# Mutating an antibody Fv against a Leuconostoc N-acetyltransferase

The starting design was an antibody Fv modelled across strands, loops and helices of an N-acetyltransferase from Leuconostoc.

Target sequence: MDFQHEPGRYFLEADGKRLAEITYTTINDGQTYAINSTIVDPALRGQGVAAALLDAVVDEARANGMTVHPICSYARKAFFNQPDKYQEIQYKP

Starting design: VH: QVQLVQSGAEVKKPGASVKVSCKAFGYAFTFHFVHWVRQAPGQGLEWVGWILPEGGETNYAQKFQGRVTMTRDTSISTAYMELSRLRSDDTAVYYCARGKEFDYAFDIWGQGTMVTVSS VL: DIQMTQSPSSVSASVGDRVTIACRASESISFYLNWYQQRPGKAPQLLIYAANHLHSGVPSRFSGSGSGTDFTLTINSLQPEDFATYYCQQYDNQLYTFGGGTKLEIK

In silico complex, binder last:
């Protein structure tokens, strides 16, 4: 999936309507992205959209030498269920 | 089926603390935020904060920072809110509510716990 | 902090009427707005999530619209059970803010 990107979010838009989005902010003196929300229109659920949004943030963090703090419930669940994928990048306060 | 059941009404004096419990039934407690919302008599709804039972992370409204503590016991699917240094304007019904994934709507609410703070 | 302003604070209407209730955010919140109904003496109940999606079991006479800063809740063909207080709630940026409420009273 090709998401649009602006500072602090990746999103999917069609016909002027934002259908999915992940938002994040920088914490820990610029070293960590905190994932604050993951929102997916009900019509798009079950298609891997949330996972793809999370991967976009994680890949950006990795490219910038940063860690990721999963706050929203989707991201917390994803990090918990897939430690092999996320443990090395997870922020440990 | 899916429900949140709260502890009973409390009467407290100014300066005391209160701890309200919220027991979850019928859903996977660990990965849903539990929100706390209060409502003073005749007033609107006011968000107090949330806890994520996985890990125990919390976020409090600025107004309550330093006076509220939210905890949980995942072994009994129960969330708690403790409010300290009570004042008369803390008199309210305190609700717990489950946050939905993705929509962050409060789709299941407890019945409310009346906390009365009077001298 | 985002402020949420509801208008009107109260409205009187008759069974069968069409009623609209407005909610305005102090800054853009995209579609990140929910609506709740609270009957006297009861806990609030979710009506609409994500600005315009009906919660399961909510009658189709309820609808939501808007995005950005201006949102409306519409009740078509008001029923006796619809006389309650209605709250909007934003969920942008991890902070949750309710509007002041709109009390819908029988005329």
């Amino acid at each position: 999936m090709d998401f649009q990107h602006e500072p602090g979010r990746y999103f999917l838009e069609a016909d002027g309507k934002r259908l999915a989005e992940i938002t994040y902010t920088t914490i820990n003196d610029g070293q960590t992205y905190a994932i604050n929300s993951t929102i997916v229109d009900p019509a798009l659920r079950g298609q891997g959209v949330a996972a793809a949004l999370l991967d976009a943030v994680v890949d950006e963090a990795r490219a910038n030498g940063m860690t990721v703090h999963p706050i929203c419930s989707y991201a917390r669940k994803a990090f918990f269920n897939q430690p092999d994928k996320y443990q090395e990048i997870q922020y440990k306060p | 089926q899916v429900q949140l059941v709260q502890s009973g009404a409390e009467v407290k004096k100014p300066g005391a603390s209160v701890k309200v419990s919220c027991k979850a039934f019928g859903y996977a407690f660990t990965f849903h935020f539990v929100h706390w919302v209060r409502q003073a008599p005749g007033q609107g709804l006011e968000w107090v904060g949330w806890i994520l039972p996985e890990g125990g992370e919390t976020n409090y409204a600025q107004k309550f920072q330093g006076r509220v503590t939210m905890t949980r016991d995942t072994s009994i699917s129960t969330a708690y809110m403790e409010l300290s240094r009570l004042r008369s304007d803390d008199t309210a019904v305190y609700y717990c509510a489950r946050g939905k994934e993705f929509d962050y709507a409060f789709d299941i609410w407890g019945q409310g716990t009346m906390v009365t703070v009077s001298s | 902090d985002i402020q949420m302003t509801q208008s009107p604070s109260s409205v009187s209407a008759s069974v069968g009427d069409r009623v609209t209730i407005a909610c305005r955010a102090s800054e853009s919140i995209s579609f990140y707005l929910n609506w709740y109904q609270q009957r006297p003496g009861k806990a609030p109940q979710l009506l609409i999530y994500a600005a315009n999606h009906l919660h399961s079991g909510v009658p189709s006479r309820f609808s939501g619209s808007g995005s950005g800063t201006d949102f409306t809740l519409t009740i078509n063909s008001l029923q006796p059970e619809d006389f309650a207080t209605y709250y909007c709630q934003q969920y942008d940026n991890q902070l949750y803010t309710f509007g002041g409420g709109t009390k819908l009273e029988i005329k």

HC and LC mark the binder's heavy and light chains, each numbered sequentially rather than by an antibody scheme. Residues without a chain label belong to the target. Every structure and effect on binding here was computed, not measured.

CDR-H3 lay in the middle of the site, with HC F102 among T38, V40, R45, A50 and Y74, and HC Y104 along the strand at S37 to I39. The other heavy-chain loops faced I71, C72 and the helix bearing R76 and K77. The light chain reached R18, E21, N36, I39 and P42. Each mutant was made from, and compared with, the best design so far, called the reference.

## 1. HC G55Y/LC Y32L

HC G55 only grazed R76, while LC Y32 hydrogen-bonded to E21 and lay against E21 and I39. Following both mutations, the complex showed improved predicted binding, and this mutant became the reference. HC Y55 rested on H69 and R76, and LC L32 kept only I39. The added ring may have filled open space, but neither mutation was tested alone.

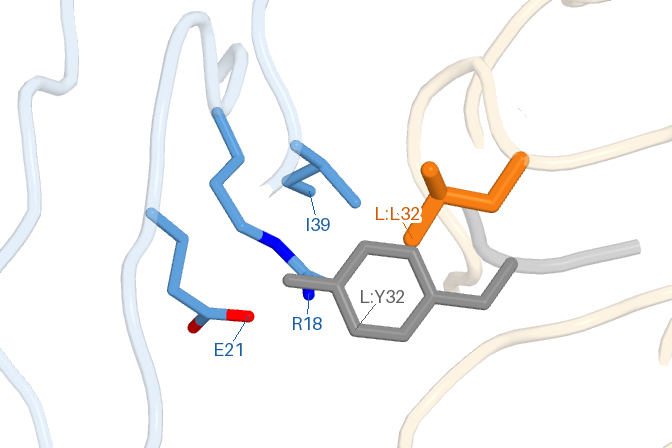
LC Y32L near R18, E21 and I39, with the old side chain gray, the new one orange and target residues blue. Only one of the repeated predictions is pictured each time, with dashes for its possible hydrogen bonds; the text goes by what most predictions agree on, which may be fewer bonds.

## 2. HC Y104I/LC S30V

HC Y104 lined S37, T38 and I39 and hydrogen-bonded to the T38 backbone; LC S30 touched R18 and bonded to its backbone. Given these mutations, predicted binding dropped sharply. HC I104 had no lasting contact, and LC V30 met K17 and R18 without the hydrogen bond. Either loss could have contributed.

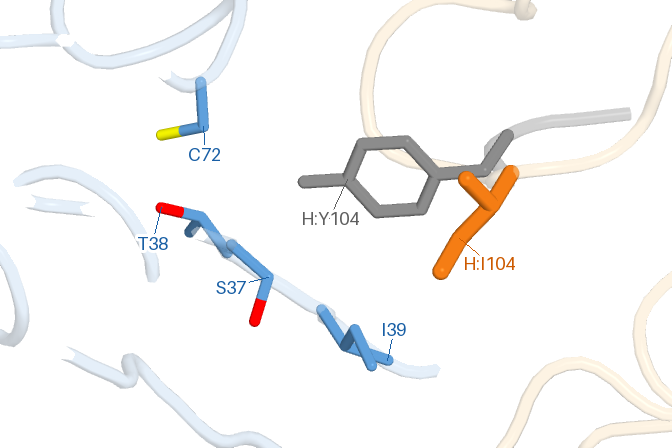
HC Y104I beside S37, T38, I39 and C72.

## 3. HC V34M

HC V34 had no stable contact with the target. After the mutation, the target was expected to be bound about as well as by the reference, which was retained. Methionine also stayed clear of the target, probably explaining the tolerance.

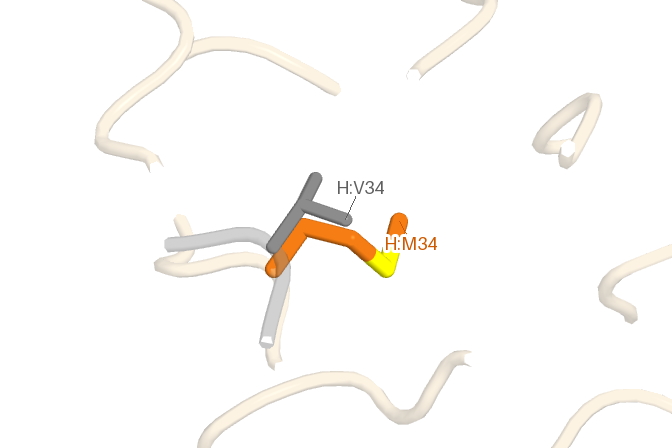
HC V34M, with no target residue close enough to draw.

## 4. HC F31T

HC F31 leaned on S73 and K77, and its backbone hydrogen-bonded to R76. The prediction marked this mutant as probably a far worse binder. Threonine merely brushed S73 and R76, suggesting that it was too small to cover the helix as the ring had.

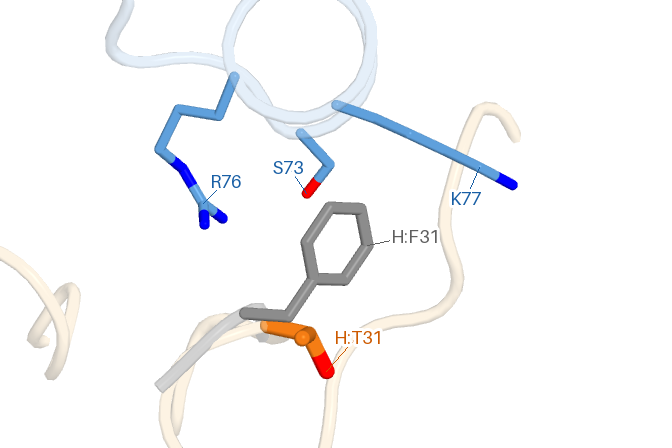
HC F31T beside S73, R76 and K77.

## 5. HC E101N/LC A50I

HC E101 touched S73 and formed a salt bridge with K77, while LC A50 sat against P42. Together, the mutations seemed highly unfavorable to modelled binding. The binder could not be placed reliably, so its new contacts were unknown. A lost charge pair and crowding at P42 were both plausible causes.

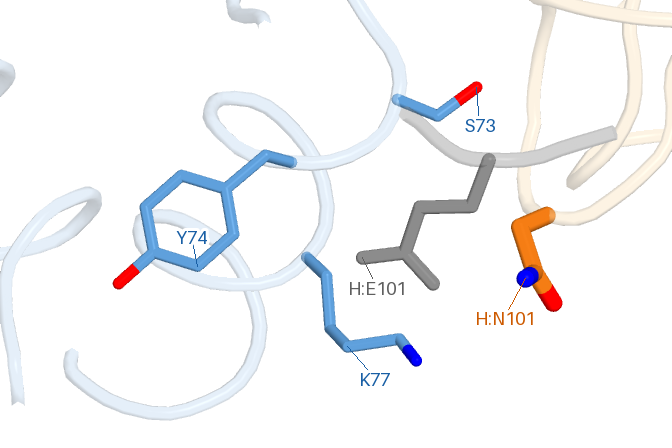
HC E101N near S73, Y74 and K77, with the mutant laid onto the earlier design's pose.

## 6. HC E57W/D103E

HC E57 hydrogen-bonded to H69, and HC D103 formed a salt bridge with R45. Following the pair, the complex showed severely impaired predicted binding. HC E103 kept the bridge and HC W57 lay on H69 and I71, but HC F33 lost I71 and C72. The bulky tryptophan may have displaced it, though the longer acid could also have mattered.

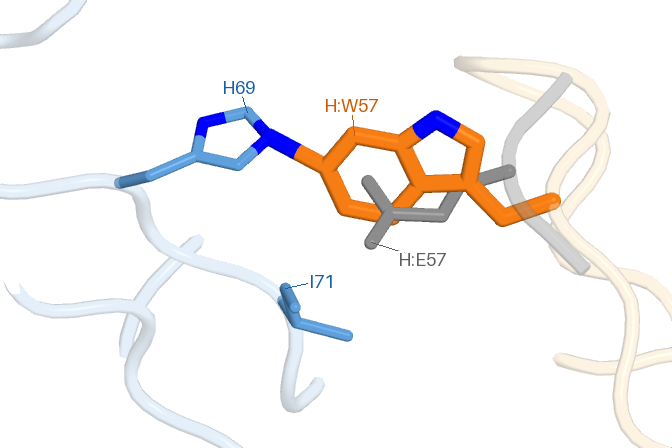
HC E57W beside H69 and I71.

## 7. HC Y104T

HC Y104 ran along S37 to I39 and bonded to the T38 backbone. With threonine there, computed binding fell. The new residue made no persistent contact: it had a hydroxyl, but apparently lacked the reach to bring it to the strand.

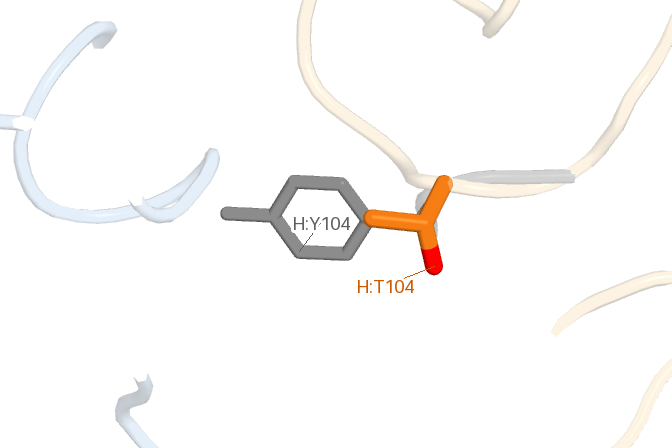
HC Y104T, with the old binder laid onto the new pose and no target residue close enough to draw.

## 8. HC F33L

HC F33 covered the loop residues I71 and C72. After the mutation, the target was predicted to be bound less well than by the reference. Leucine lost both partners and only skimmed R76, so hydrophobicity without the broad ring seemed insufficient.

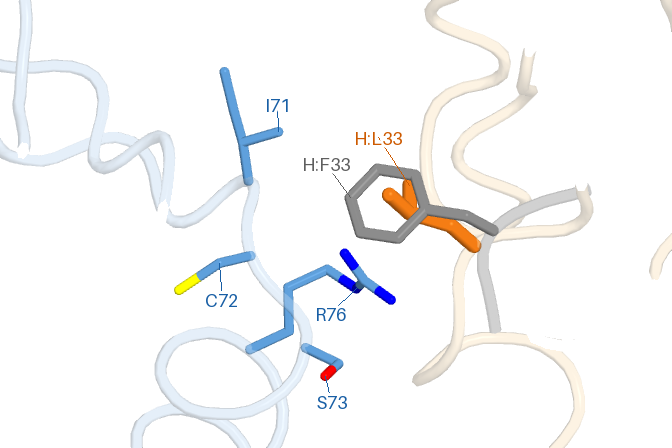
HC F33L near I71, C72, S73 and R76.

## 9. HC A28T/LC H53Y

HC A28 made no steady contact, and LC H53 rested on P42. The calculation rated the mutant as probably a much weaker binder. HC T28 remained off the target, while LC Y53 kept P42 and added a hydrogen bond to D41. Elsewhere, HC F31 rearranged its contacts and HC Y55 lost R76, but the contacts did not clearly explain so large a decline.

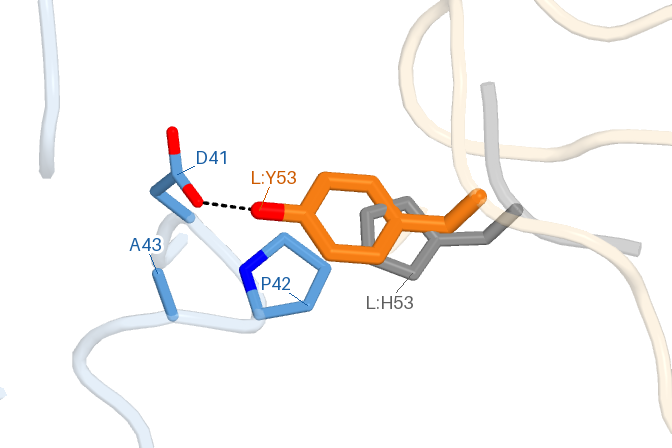
LC H53Y beside D41, P42 and A43.

## 10. LC S30Y

LC S30 touched R18 and hydrogen-bonded to its backbone. Placed in the reference, tyrosine appeared unfavorable to predicted binding. It still touched R18 but lost the bond, probably because its hydroxyl sat much farther out than serine's.

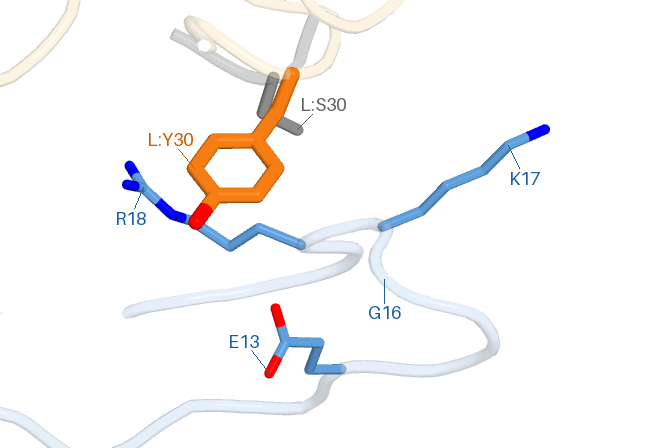
LC S30Y near E13, G16, K17 and R18.

## 11. HC L52F

HC L52 nestled against I71 and R76. Following the mutation, the modelled complex showed greatly impaired binding. No dependable pose emerged, so crowding by the larger, stiffer ring remained a guess.

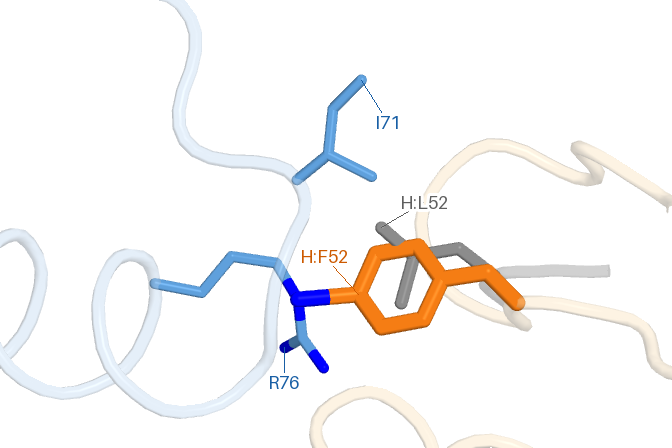
HC L52F beside I71 and R76.

## 12. LC S30Q/A50G

LC S30 bonded to the R18 backbone, and LC A50 touched P42. Given both mutations, predicted binding declined. LC Q30 touched R18 without the bond, LC G50 lost P42, and LC D92 lost its salt bridge with R18. Loosening at either site could have been responsible.

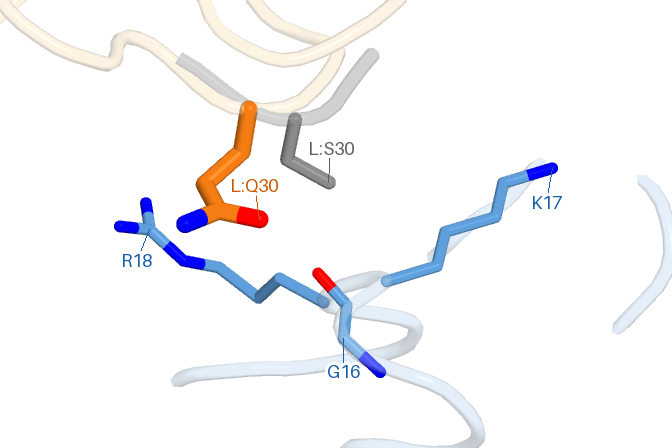
LC S30Q near G16, K17 and R18.

## 13. HC Y104L

HC Y104 supplied both packing along S37 to I39 and a bond to the T38 backbone. With leucine, the target was expected to be bound more weakly than by the reference. Like isoleucine and threonine, leucine made no stable contact, suggesting that the strand called for tyrosine's combination of length, ring and hydroxyl.

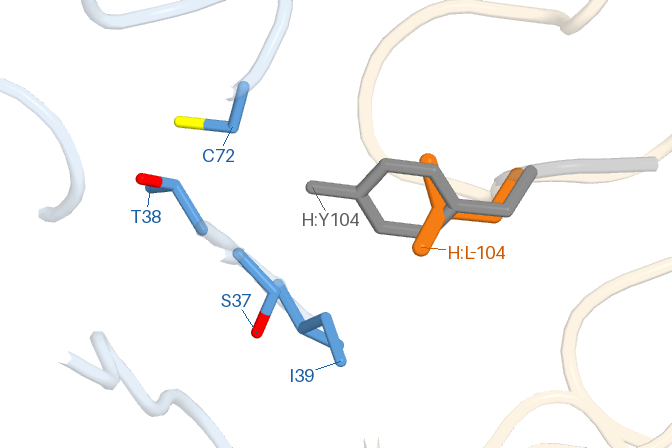
HC Y104L beside S37, T38, I39 and C72.

## 14. HC E57V

HC E57 hydrogen-bonded to H69. The prediction marked this mutant as probably a better binder, and it became the reference. Valine had no lasting target contact, so no new interaction explained the gain. Perhaps partly stripping water from the glutamate had cost more than its hydrogen bond repaid.

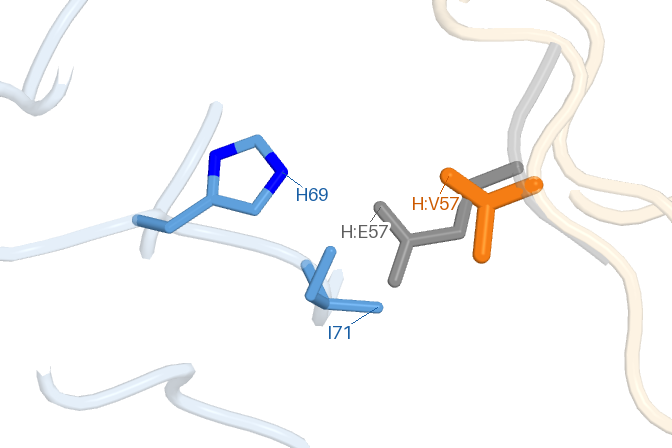
HC E57V near H69 and I71.

## 15. HC G99L

HC G99, in CDR-H3, had no steady partner on the target. Leucine seemed favorable to computed binding and was carried into the reference. It made no stable contact either, but HC Y55 gained a hydrogen bond to the P70 backbone while HC F102 lost T38. Replacing a flexible glycine may have helped indirectly by steadying the loop.

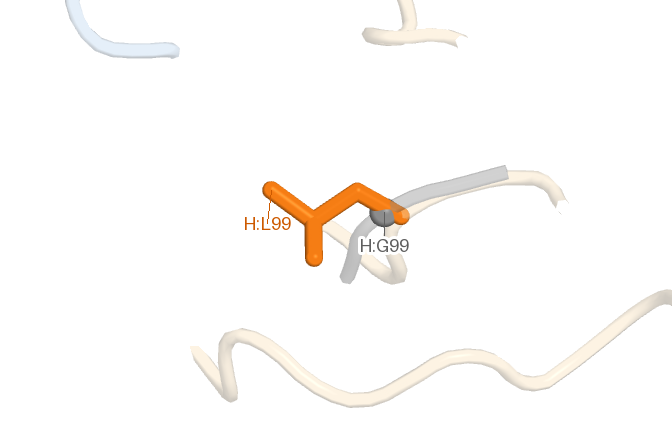
HC G99L, with no target residue near enough to show.

## 16. HC L52K

HC L52 now lay against R76 alone. Following the mutation, the complex showed heavily impaired predicted binding, and its pose was uncertain. Lysine may have been repelled by R76; taken with the phenylalanine result, this suggested a site sensitive to both charge and shape.

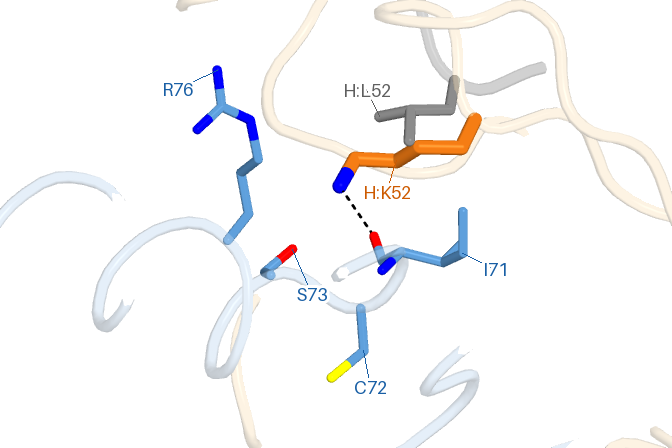
HC L52K near I71, C72, S73 and R76.

## 17. HC D103Y

HC D103 formed a salt bridge with R45. With tyrosine in its place, modelled binding fell steeply. The ring found no stable partner and the pose shifted, suggesting that the charge pair had helped position the binder.

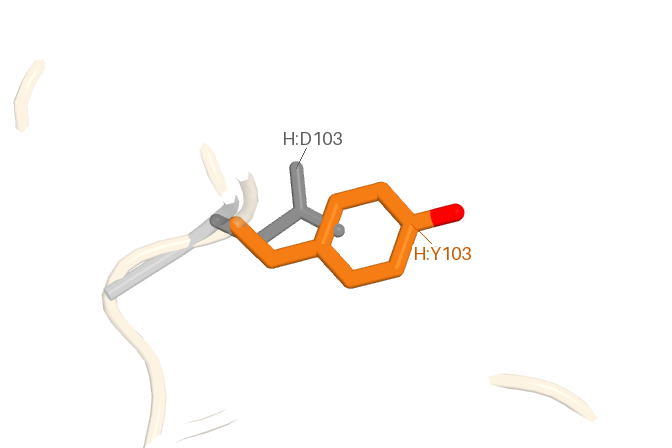
HC D103Y, with the old binder laid onto the new pose and no target residue close enough to draw.

## 18. HC F102T

HC F102 sat among V40, R45, A50 and Y74, with its backbone hydrogen-bonded to R45. After the mutation, the target was predicted to be bound less well than by the reference. Only the backbone bond survived, so threonine probably left this largely nonpolar hollow unfilled.

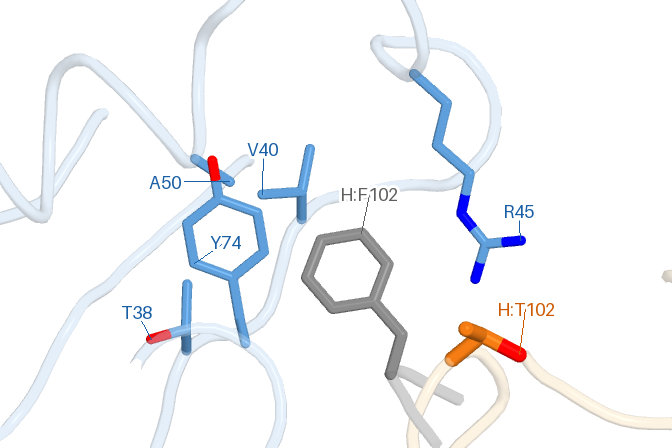
HC F102T among T38, V40, R45, A50 and Y74.

## The final design and what the target wants

The best design was mutant 15, carrying HC G55Y/E57V/G99L and LC Y32L. Its predicted binding was far better than the start's, and its interface was modelled with confidence.

Final design: VH: QVQLVQSGAEVKKPGASVKVSCKAFGYAFTFHFVHWVRQAPGQGLEWVGWILPEYGVTNYAQKFQGRVTMTRDTSISTAYMELSRLRSDDTAVYYCARLKEFDYAFDIWGQGTMVTVSS VL: DIQMTQSPSSVSASVGDRVTIACRASESISFLLNWYQQRPGKAPQLLIYAANHLHSGVPSRFSGSGSGTDFTLTINSLQPEDFATYYCQQYDNQLYTFGGGTKLEIK

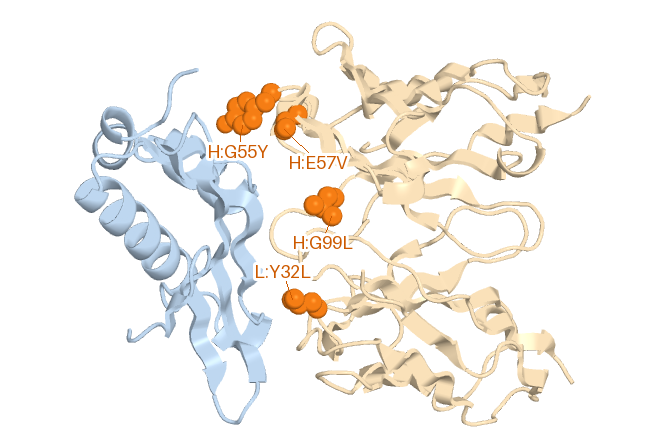
The whole final complex, with the target pale blue, the binder pale orange and side chains that differ from the start as orange spheres.

The predictions favored an interface carried by aromatic side chains: HC F31 on the helix at S73 to K77, HC F33 on I71, HC F102 between V40 and Y74, and HC Y104 at the T38 backbone. HC Y55 added a ring near H69, though its predicted benefit was never separated from that of LC L32.

Around these, they favored leucine at HC 52, serine at LC 30 for the R18 backbone, and aspartate at HC 103 opposite R45. HC E101 opposite K77, and LC A50 and LC H53 on P42, were also retained, but had been varied only in double mutants. Valine at HC 57 and leucine at HC 99 were favored without steady target contact.

The predictions argued against replacing the heavy chain's contact rings with smaller side chains, putting a ring or a positive charge at HC 52, enlarging LC S30, or giving up the acid that faced R45.